Redesigning a minibinder against an Okeania tetratricopeptide repeat protein

The target, a tetratricopeptide repeat protein from an unclassified Okeania (possibly just one domain): MRRFALYQESLQACDKVLEINPNAYWAWNVRGNVLNSLMRIEEALESYNKSLEIKPDYYYAWNGRCWAFNDLQKYQEALNSCDKAIEIAPNSVWPWNNRGVSLQGLKRYDEALDSFDKAIEIDPNNQKAINNRKELLDNFKQKL

The starting binder, 63 residues long: MSKEELLEEVADEFEKELNDVQSKLDKKSSDDDDDDDDANDGLIALYRLIIKFYRELDRALSR

Structure prediction before any mutation:
């Protein structure tokens, strides 16, 4: 409940900033993140696309697209977006973690493991990447 | 100074803060201190930052 009010206020703030300067690509990206957190994923994708229209090498927005497509279970589109983010910023943790999710969804498990390993190599304390890696390995163990 | 130039100067300052917040989004943002709340503190910090940025911008534009 408190998070919902925060999300709505931040969405309004994004819209106010964008009313003053519609070329604020970072505000388009934040708007996408807020909408994704509100589970308004198609609107989030529109916001990320606006961000990338303005600044095509803004890797945070490529990562946001990857996150949004993963939530839609559109794993190939997610993978393509994460690969763009990684091409631009190969040492950012979240594109590698989100790539692992995409590859797991595509049942490309060895590549998913490699992606989670890369995320952990960049930040050994990233609990989400550690948990995702563990869950992937547990699934392999269960299938054996 | 134009509104766009003022926005750009304020945005340059906040871009560093945005990168710091997004880096924390890449890490475990909150420790497991809050049992009922697995919220991503990095996203919450990002959302509070945009609200703070708009309030500063609005104040500056109002003189």

The site was a mostly helical surface running from the target's Arg3 to Ser37, with outlying contacts at Tyr60, Ser92, Trp94 and Asp123. The binder had two helices joined by an aspartate-rich loop. Its second helix lay along the target's Leu6 to Ile20, while its first passed over the target's Trp26 toward Trp94.

All structures and binding outcomes here were computed, and none was measured. Each design was compared with the baseline, meaning the best design up to that point. Substituted residues always belong to the binder.

1. The first design combined Leu7→Ile, Tyr47→Arg and Leu61→Met. Both leucines had touched the target's Ile20, and Tyr47 had lain among its Tyr7, Ser10, Asn33 and Val34, hydrogen bonding to Ser37 and the Asn33 backbone. Predicted affinity fell, and the binder could not be placed reliably. Exchanging a well-connected ring for a flexible, charged chain was the likeliest cause, though it was not tested alone.

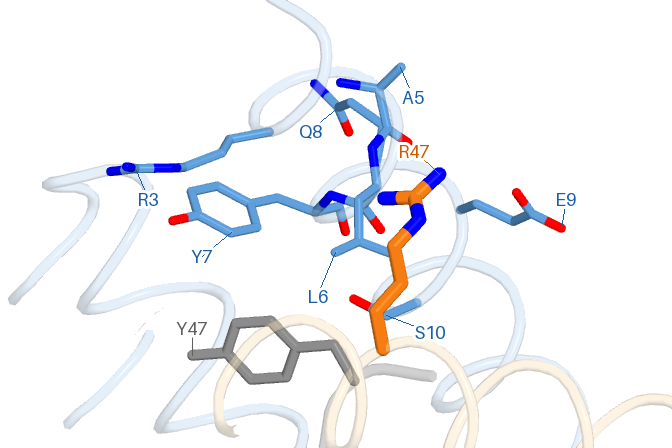
Tyr47→Arg overlaid on the earlier pose near the target's Leu6, Tyr7 and Ser10, with the old side chain gray, the new one orange and target residues blue. Dashes in these pictures mark polar contacts in a single prediction; the text follows the consensus of the predictions, so the two can differ.

2. Val21→Leu changed a residue with no steady target contact, and Tyr54→Trp one that rested on the target's Ala13, Lys16 and Val17. This design was predicted to bind more tightly and became the baseline. Trp54 kept those partners and also reached Ile20, while Leu21 still made no lasting contact. The larger ring probably helped by covering more nonpolar surface.

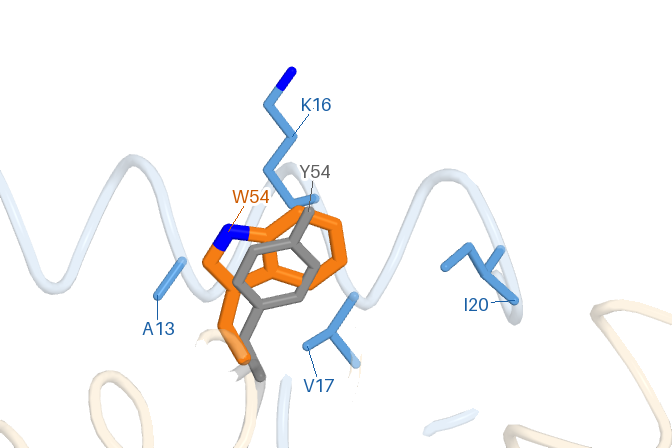
Tyr54→Trp with the target's Ala13, Lys16, Val17 and Ile20.

3. Next came Leu46→Val, Arg48→Val and Ile50→Lys. Leu46 and Arg48 had only grazed the target, but Ile50 had nestled among its Ser10, Ala13, Cys14, Trp26 and Val30. Predicted affinity dropped sharply, with no trustworthy pose. Lysine probably brought a charge into a largely nonpolar pocket that had nothing to compensate it.

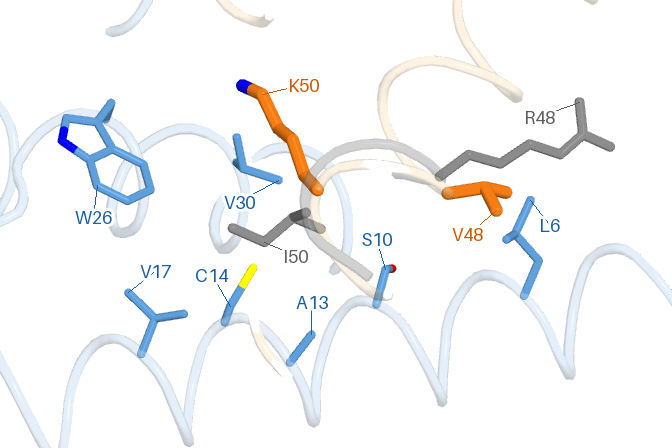
Ile50→Lys and Arg48→Val overlaid on the earlier pose, with the target's Leu6, Ala13, Cys14, Trp26 and Val30.

4. Leu43→Arg, Arg48→Leu and Leu57→Phe were made together. Leu43 had contacted the target's Asn33 and Trp67, Arg48 had brushed Leu6, and Leu57 had leaned on Ile20. The design was predicted to bind much more weakly, and its placement was uncertain. Larger side chains at 43 or 57 may have crowded the interface.

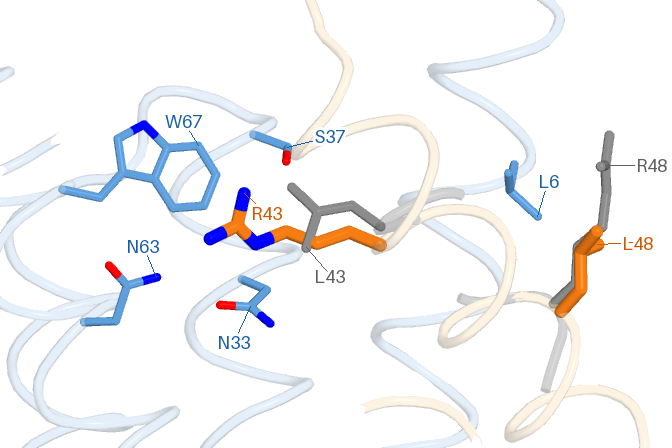
Leu43→Arg and Arg48→Leu with the target's Leu6, Asn33 and Trp67.

5. Ile50→Phe revisited the pocket by the target's Cys14 and Val30, along with Arg55→His and Leu57→His. Arg55 had formed a salt bridge with the target's Glu9, and Leu57 had touched Ile20. The trio was predicted to weaken binding greatly and gave no dependable complex. Phenylalanine may have overfilled the pocket, while mostly uncharged histidine would replace neither a salt bridge nor an aliphatic contact well.

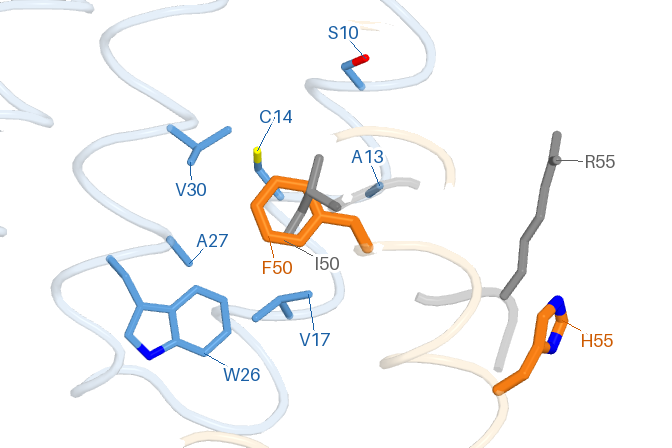
Ile50→Phe and Arg55→His, with the target's Ser10, Ala13, Cys14, Trp26 and Val30.

6. This design carried Phe14→Ala, Asp34→Glu and Leu46→His. Phe14 had rested on the target's Trp26, Leu46 had skimmed Asn33, and Asp34 had no regular partner. Predicted affinity fell steeply, leaving the binding mode unresolved. Alanine would give up the ring contact with Trp26, and a polar residue at 46 may have added to the cost.

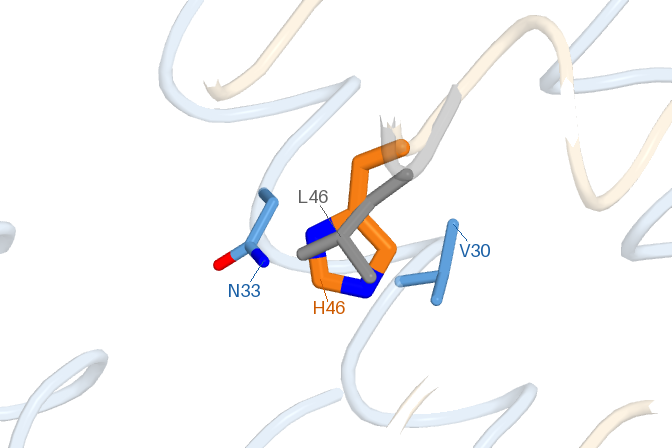
Leu46→His with the target's Val30 and Asn33.

7. Ser23→Arg and Asp26→Thr altered the end of the first helix. Ser23 had just reached the target's Tyr60, whereas Asp26 had hydrogen bonded to Tyr59, Tyr60 and Ser92. The pair was predicted to weaken binding, and no clear pose emerged. A carboxylate suits a cluster of hydroxyl groups, and threonine probably could not serve them all.

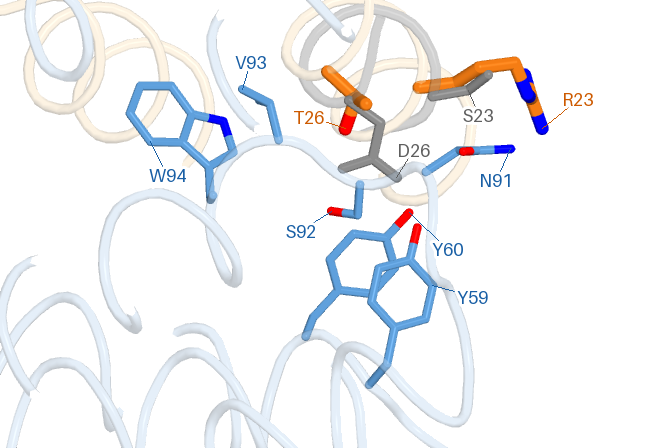
Asp26→Thr and Ser23→Arg overlaid on the earlier pose near the target's Tyr59, Tyr60 and Ser92.

8. Glu15→Arg, Tyr47→Trp and Arg55→His each replaced a polar contact, respectively with the target's Tyr25, its Asn33–Ser37 stretch and its Glu9. This design was predicted to bind far more weakly and could not be docked with confidence. Tryptophan is aromatic but bulkier than tyrosine and lacks its hydroxyl, so it may have fitted poorly. The other two changes could also have been responsible.

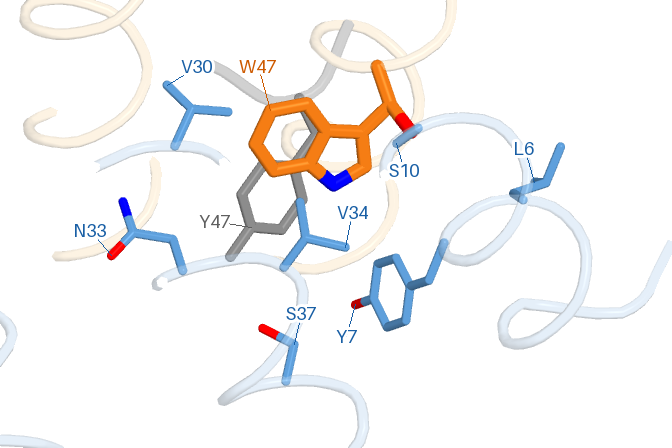
Tyr47→Trp with the target's Tyr7, Ser10, Asn33, Val34 and Ser37.

9. Asp36→Glu lengthened a loop residue without a steady partner, and Ile51→Glu replaced one lying against the target's Glu9 and Ser10. Predicted affinity fell a long way, and the pose was unreliable. Glu51 would have set a negative charge beside Glu9, making repulsion a plausible explanation.

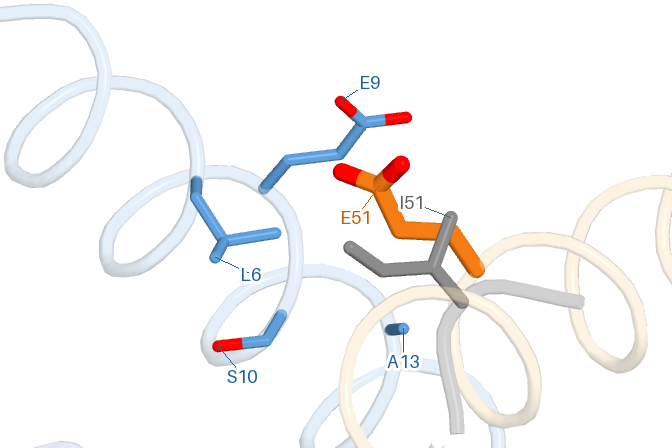
Ile51→Glu overlaid on the earlier pose, with the target's Leu6, Glu9, Ser10 and Ala13.

10. Leu7→Ile returned, now with Asp37→Pro and Asn40→Arg. Leu7 had touched the target's Ile20 and Asn21, while neither loop residue had a persistent contact in the baseline. Predicted affinity rose, and all three were carried forward. Ile7 lost its contacts, Pro37 and Arg40 only grazed the target's Lys128, and the binder's Asp38 gained a hydrogen bond to Tyr7. These contacts hardly explained the gain, although a stiffer, less acidic loop may have helped.

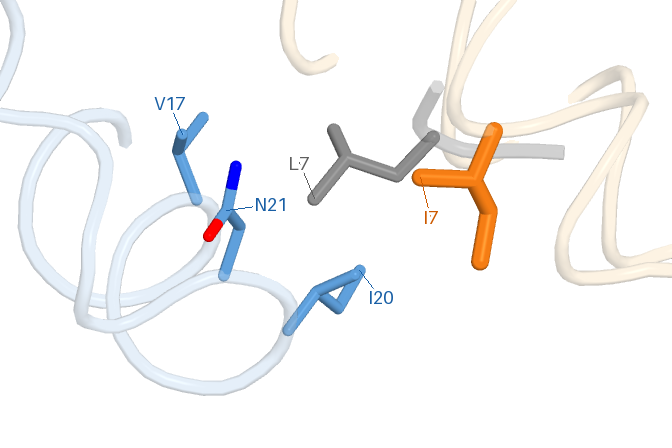
Leu7→Ile with the target's Val17, Ile20 and Asn21.

11. Leu18→Phe, Asp26→Asn and Trp54→Ala followed. Leu18 had touched the target's Trp26, Asp26 had bonded to Tyr59, Tyr60 and Ser92, and Trp54 had spanned Ala13 to Ile20. The design was predicted to bind more weakly, in a shifted pose. Phe18 added a contact with Val30, but Asn26 lost both tyrosines while picking up Trp94, and Ala54 reached only Ala13. Those losses presumably outweighed the additions.

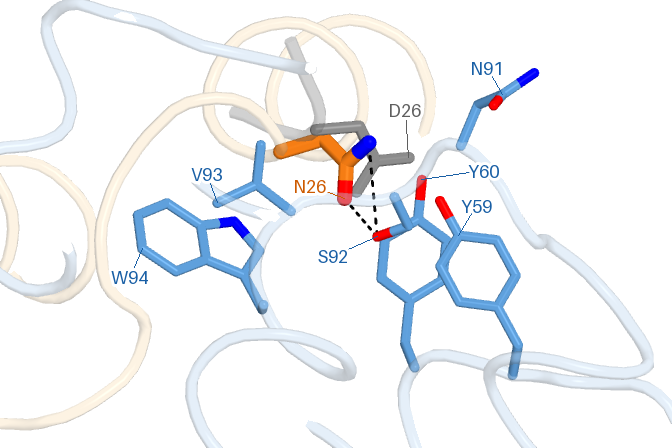
Asp26→Asn with the target's Tyr59, Tyr60, Ser92 and Trp94.

12. Phe14→Tyr and Phe53→Tyr added hydroxyls to two rings on the target's Trp26, and Gln22→Asp shortened a residue that touched Tyr60 and hydrogen bonded to Tyr58. Predicted affinity declined. Both rings kept their partners, but Asp22 bonded to Tyr60 instead, and the binder's Asp26 lost its own bond to that tyrosine. The contacts gave no clear cause, though partly burying two hydroxyls could have been costly.

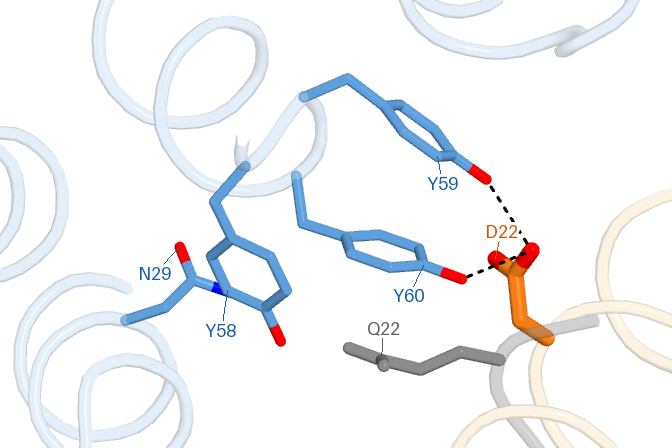
Gln22→Asp with the target's Tyr58, Tyr59 and Tyr60.

13. Ser23→Gln, Leu46→Asn and Trp54→Gln introduced three amides. Ser23 had skimmed the target's Tyr60, Leu46 now rested on Val30, and Trp54 had covered Ala13, Lys16, Val17 and Ile20. The combination was predicted to weaken binding. Gln23 remained marginal, Asn46 scarcely reached Val30, and Gln54 lost Val17 and Ile20. As in design 11, reduced nonpolar coverage seemed the likely reason.

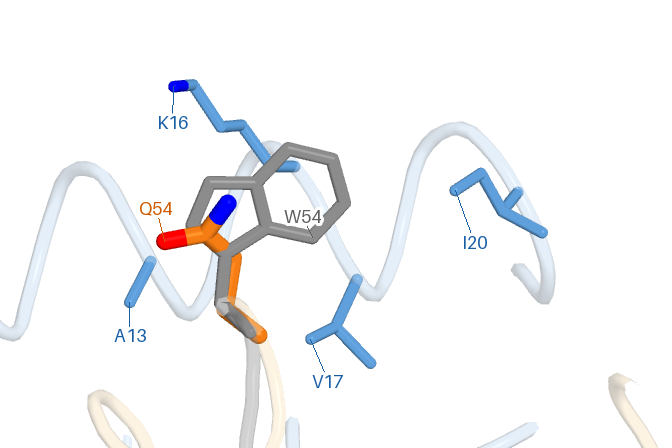
Trp54→Gln with the target's Ala13, Lys16, Val17 and Ile20.

14. Glu15→Gln, Leu18→Ala and Leu57→Phe changed residues that met the target's Tyr25, Trp26 and Ile20, respectively. Predicted affinity fell heavily, with no credible placement. Alanine probably left a gap over Trp26. A ring at 57 had also accompanied large predicted losses in designs 4 and 5, suggesting limited room there, though it was never isolated.

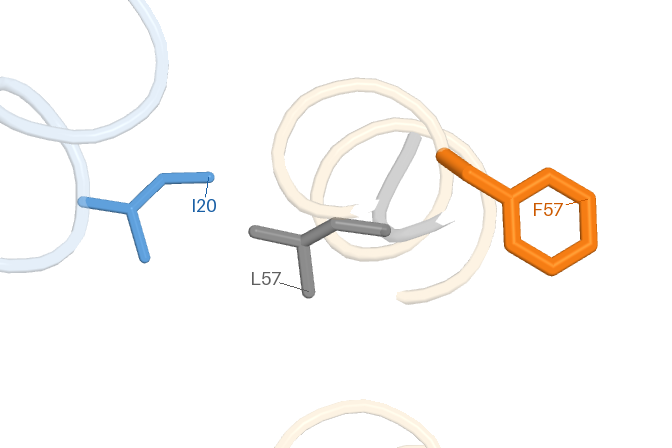
Leu57→Phe overlaid on the earlier pose beside the target's Ile20.

15. This design joined Asp36→Glu, Asp38→Ser and Tyr47→Leu. In this baseline Asp36 formed a salt bridge with the target's Arg3, Asp38 bonded to Tyr7 and Ser37, and Tyr47 bonded to Asn33 and Ser37. It was predicted to bind much more weakly, without a well-defined pose. Leucine offers neither a flat ring nor a hydroxyl, and altering Asp38 may have further loosened the network around Ser37.

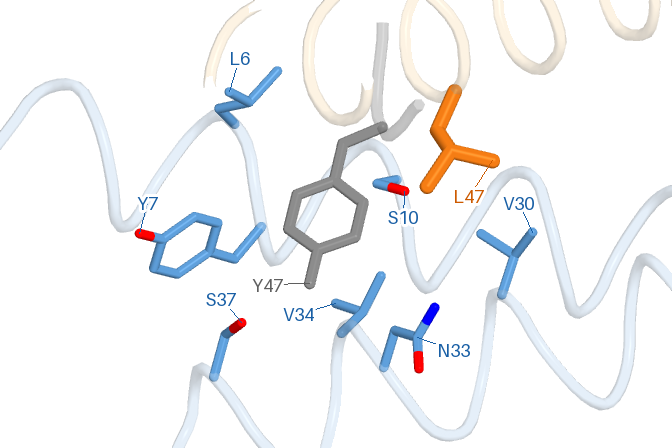
Tyr47→Leu overlaid on the earlier pose, with the target's Tyr7, Asn33, Val34 and Ser37.

16. Ala11→Leu and Asp35→Glu changed residues lacking steady contacts, and Leu43→Asn one that lightly touched the target's Asn33 and Trp67. Predicted affinity rose sharply, making this the new baseline. Leu11 reached the target's Asn21, Asn43 hydrogen bonded to Asn33, and Glu35 stayed unengaged. The binder's Glu15 and Leu18 also gained packing contacts, although three hydrogen bonds were lost elsewhere. A compact amide plausibly matched Asn33 better than leucine or the long arginine of design 4, but Leu11 may have contributed as much.

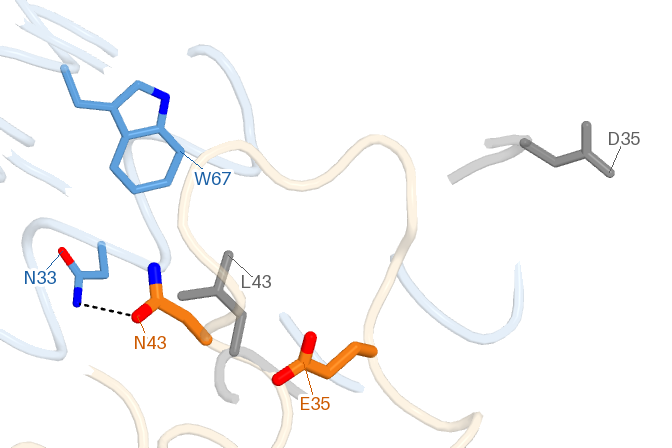
Leu43→Asn and Asp35→Glu, with the target's Asn33 and Trp67.

17. Leu25→Ile and Lys28→Ser changed residues that only brushed the target's Trp94 and Asp123, while Asp36→Gly removed a side chain bonded to Arg3 and Tyr7. Predicted affinity was essentially unchanged, so the baseline stayed. All three new residues made only glancing contacts. The Arg3 salt bridge was apparently dispensable, perhaps because it was exposed to water on a mobile loop.

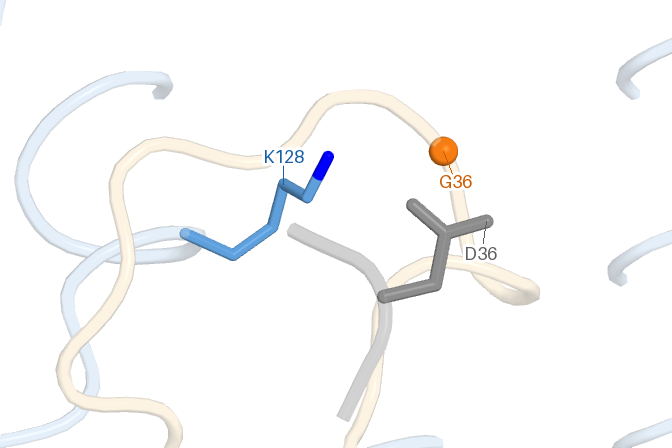
Asp36→Gly near the target's Lys128, with the old binder overlaid on the new pose.

18. Asn19→Tyr replaced a hydrogen-bonding partner of the target's Tyr25 and Tyr58, and Ile50→Val trimmed the residue in the Cys14 pocket. The design was predicted to bind more weakly. Tyr19 found no stable contact, the binder's Glu15 lost its hold on Tyr25, and Val50 no longer reached Ala13 or Trp26. Both the broken polar network and an underfilled pocket could have contributed.

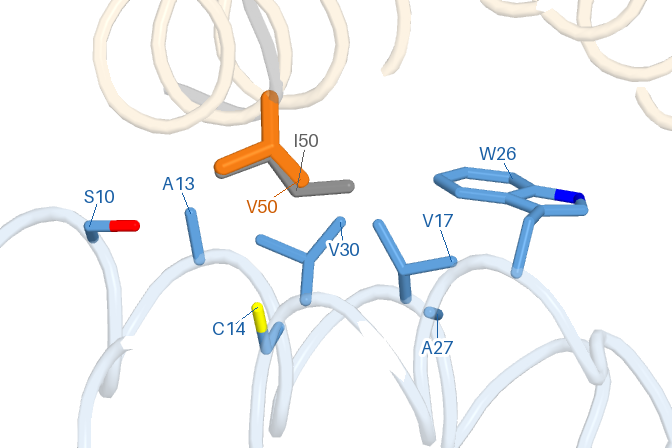
Ile50→Val with the target's Ser10, Ala13, Cys14, Trp26 and Val30.

19. Ile50→Val was also combined with Asp41→Thr and Tyr47→Glu. Asp41 had touched the target's Trp94, Tyr47 had bonded to Asn33, Val34 and Ser37, and Ile50 had filled its pocket. Predicted affinity fell. Thr41 kept Trp94, and Val50 lost Ser10 and Trp26. Glu47 gained a salt bridge with Arg3 but gave up the tyrosine's hydrogen bonds and part of its packing, probably a poor exchange.

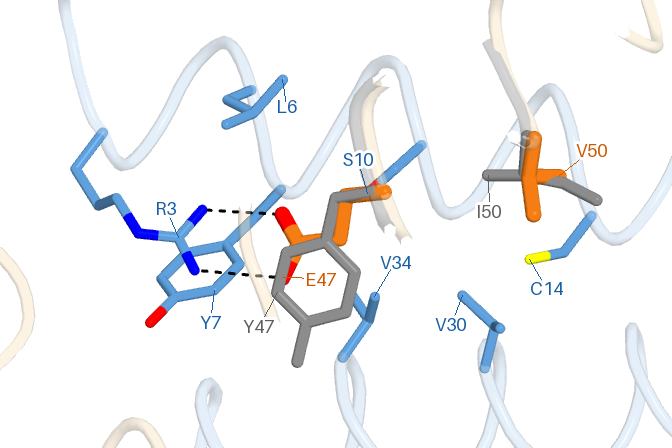
Tyr47→Glu and Ile50→Val with the target's Arg3, Tyr7, Ser10, Cys14, Val30 and Val34.

The best overall was design 16, predicted to bind far more tightly than the starting binder and modelled with a confident interface. It carried Leu7→Ile, Ala11→Leu, Val21→Leu, Asp35→Glu, Asp37→Pro, Asn40→Arg, Leu43→Asn and Tyr54→Trp.

Its sequence: MSKEELIEEVLDEFEKELNDLQSKLDKKSSDDDDEDPDARDGNIALYRLIIKFWRELDRALSR

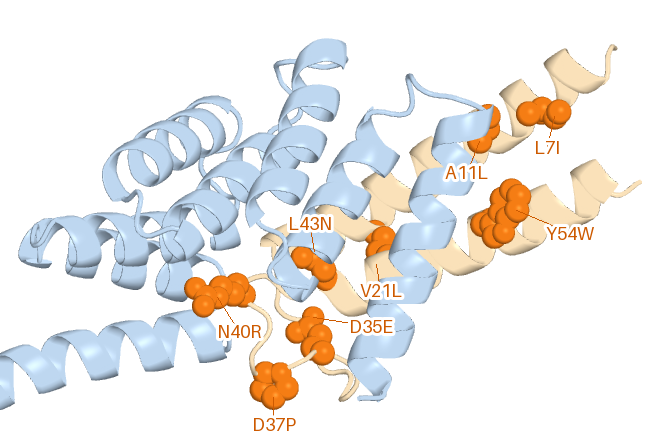
The final complex, with the target pale blue, the binder pale orange and side chains differing from the start as orange spheres.

Since substitutions always came in groups, the preferences at single positions are inferences. On the binder's second helix, the predictions favored tyrosine at 47, which both packed and hydrogen bonded near the target's Asn33 and Ser37, and isoleucine at 50, sized for the pocket by Cys14 and Val30. They also favored tryptophan at 54 over the target's Ala13 and Lys16, leucine at 57 against Ile20, asparagine at 43 facing Asn33, and Ile51 and Arg55 beside Glu9.

On the first helix, they favored Phe14 and Leu18 covering the target's Trp26, Leu11 against Asn21, and the polar Glu15, Asn19 and Asp26 meeting the target's tyrosines and Ser92. The loop appeared more forgiving. The changes to avoid, by these predictions, were replacing Tyr47, charging or resizing position 50, putting a ring at 57 or an acid at 51, and shrinking the nonpolar side chains at 14, 18, 46 and 54.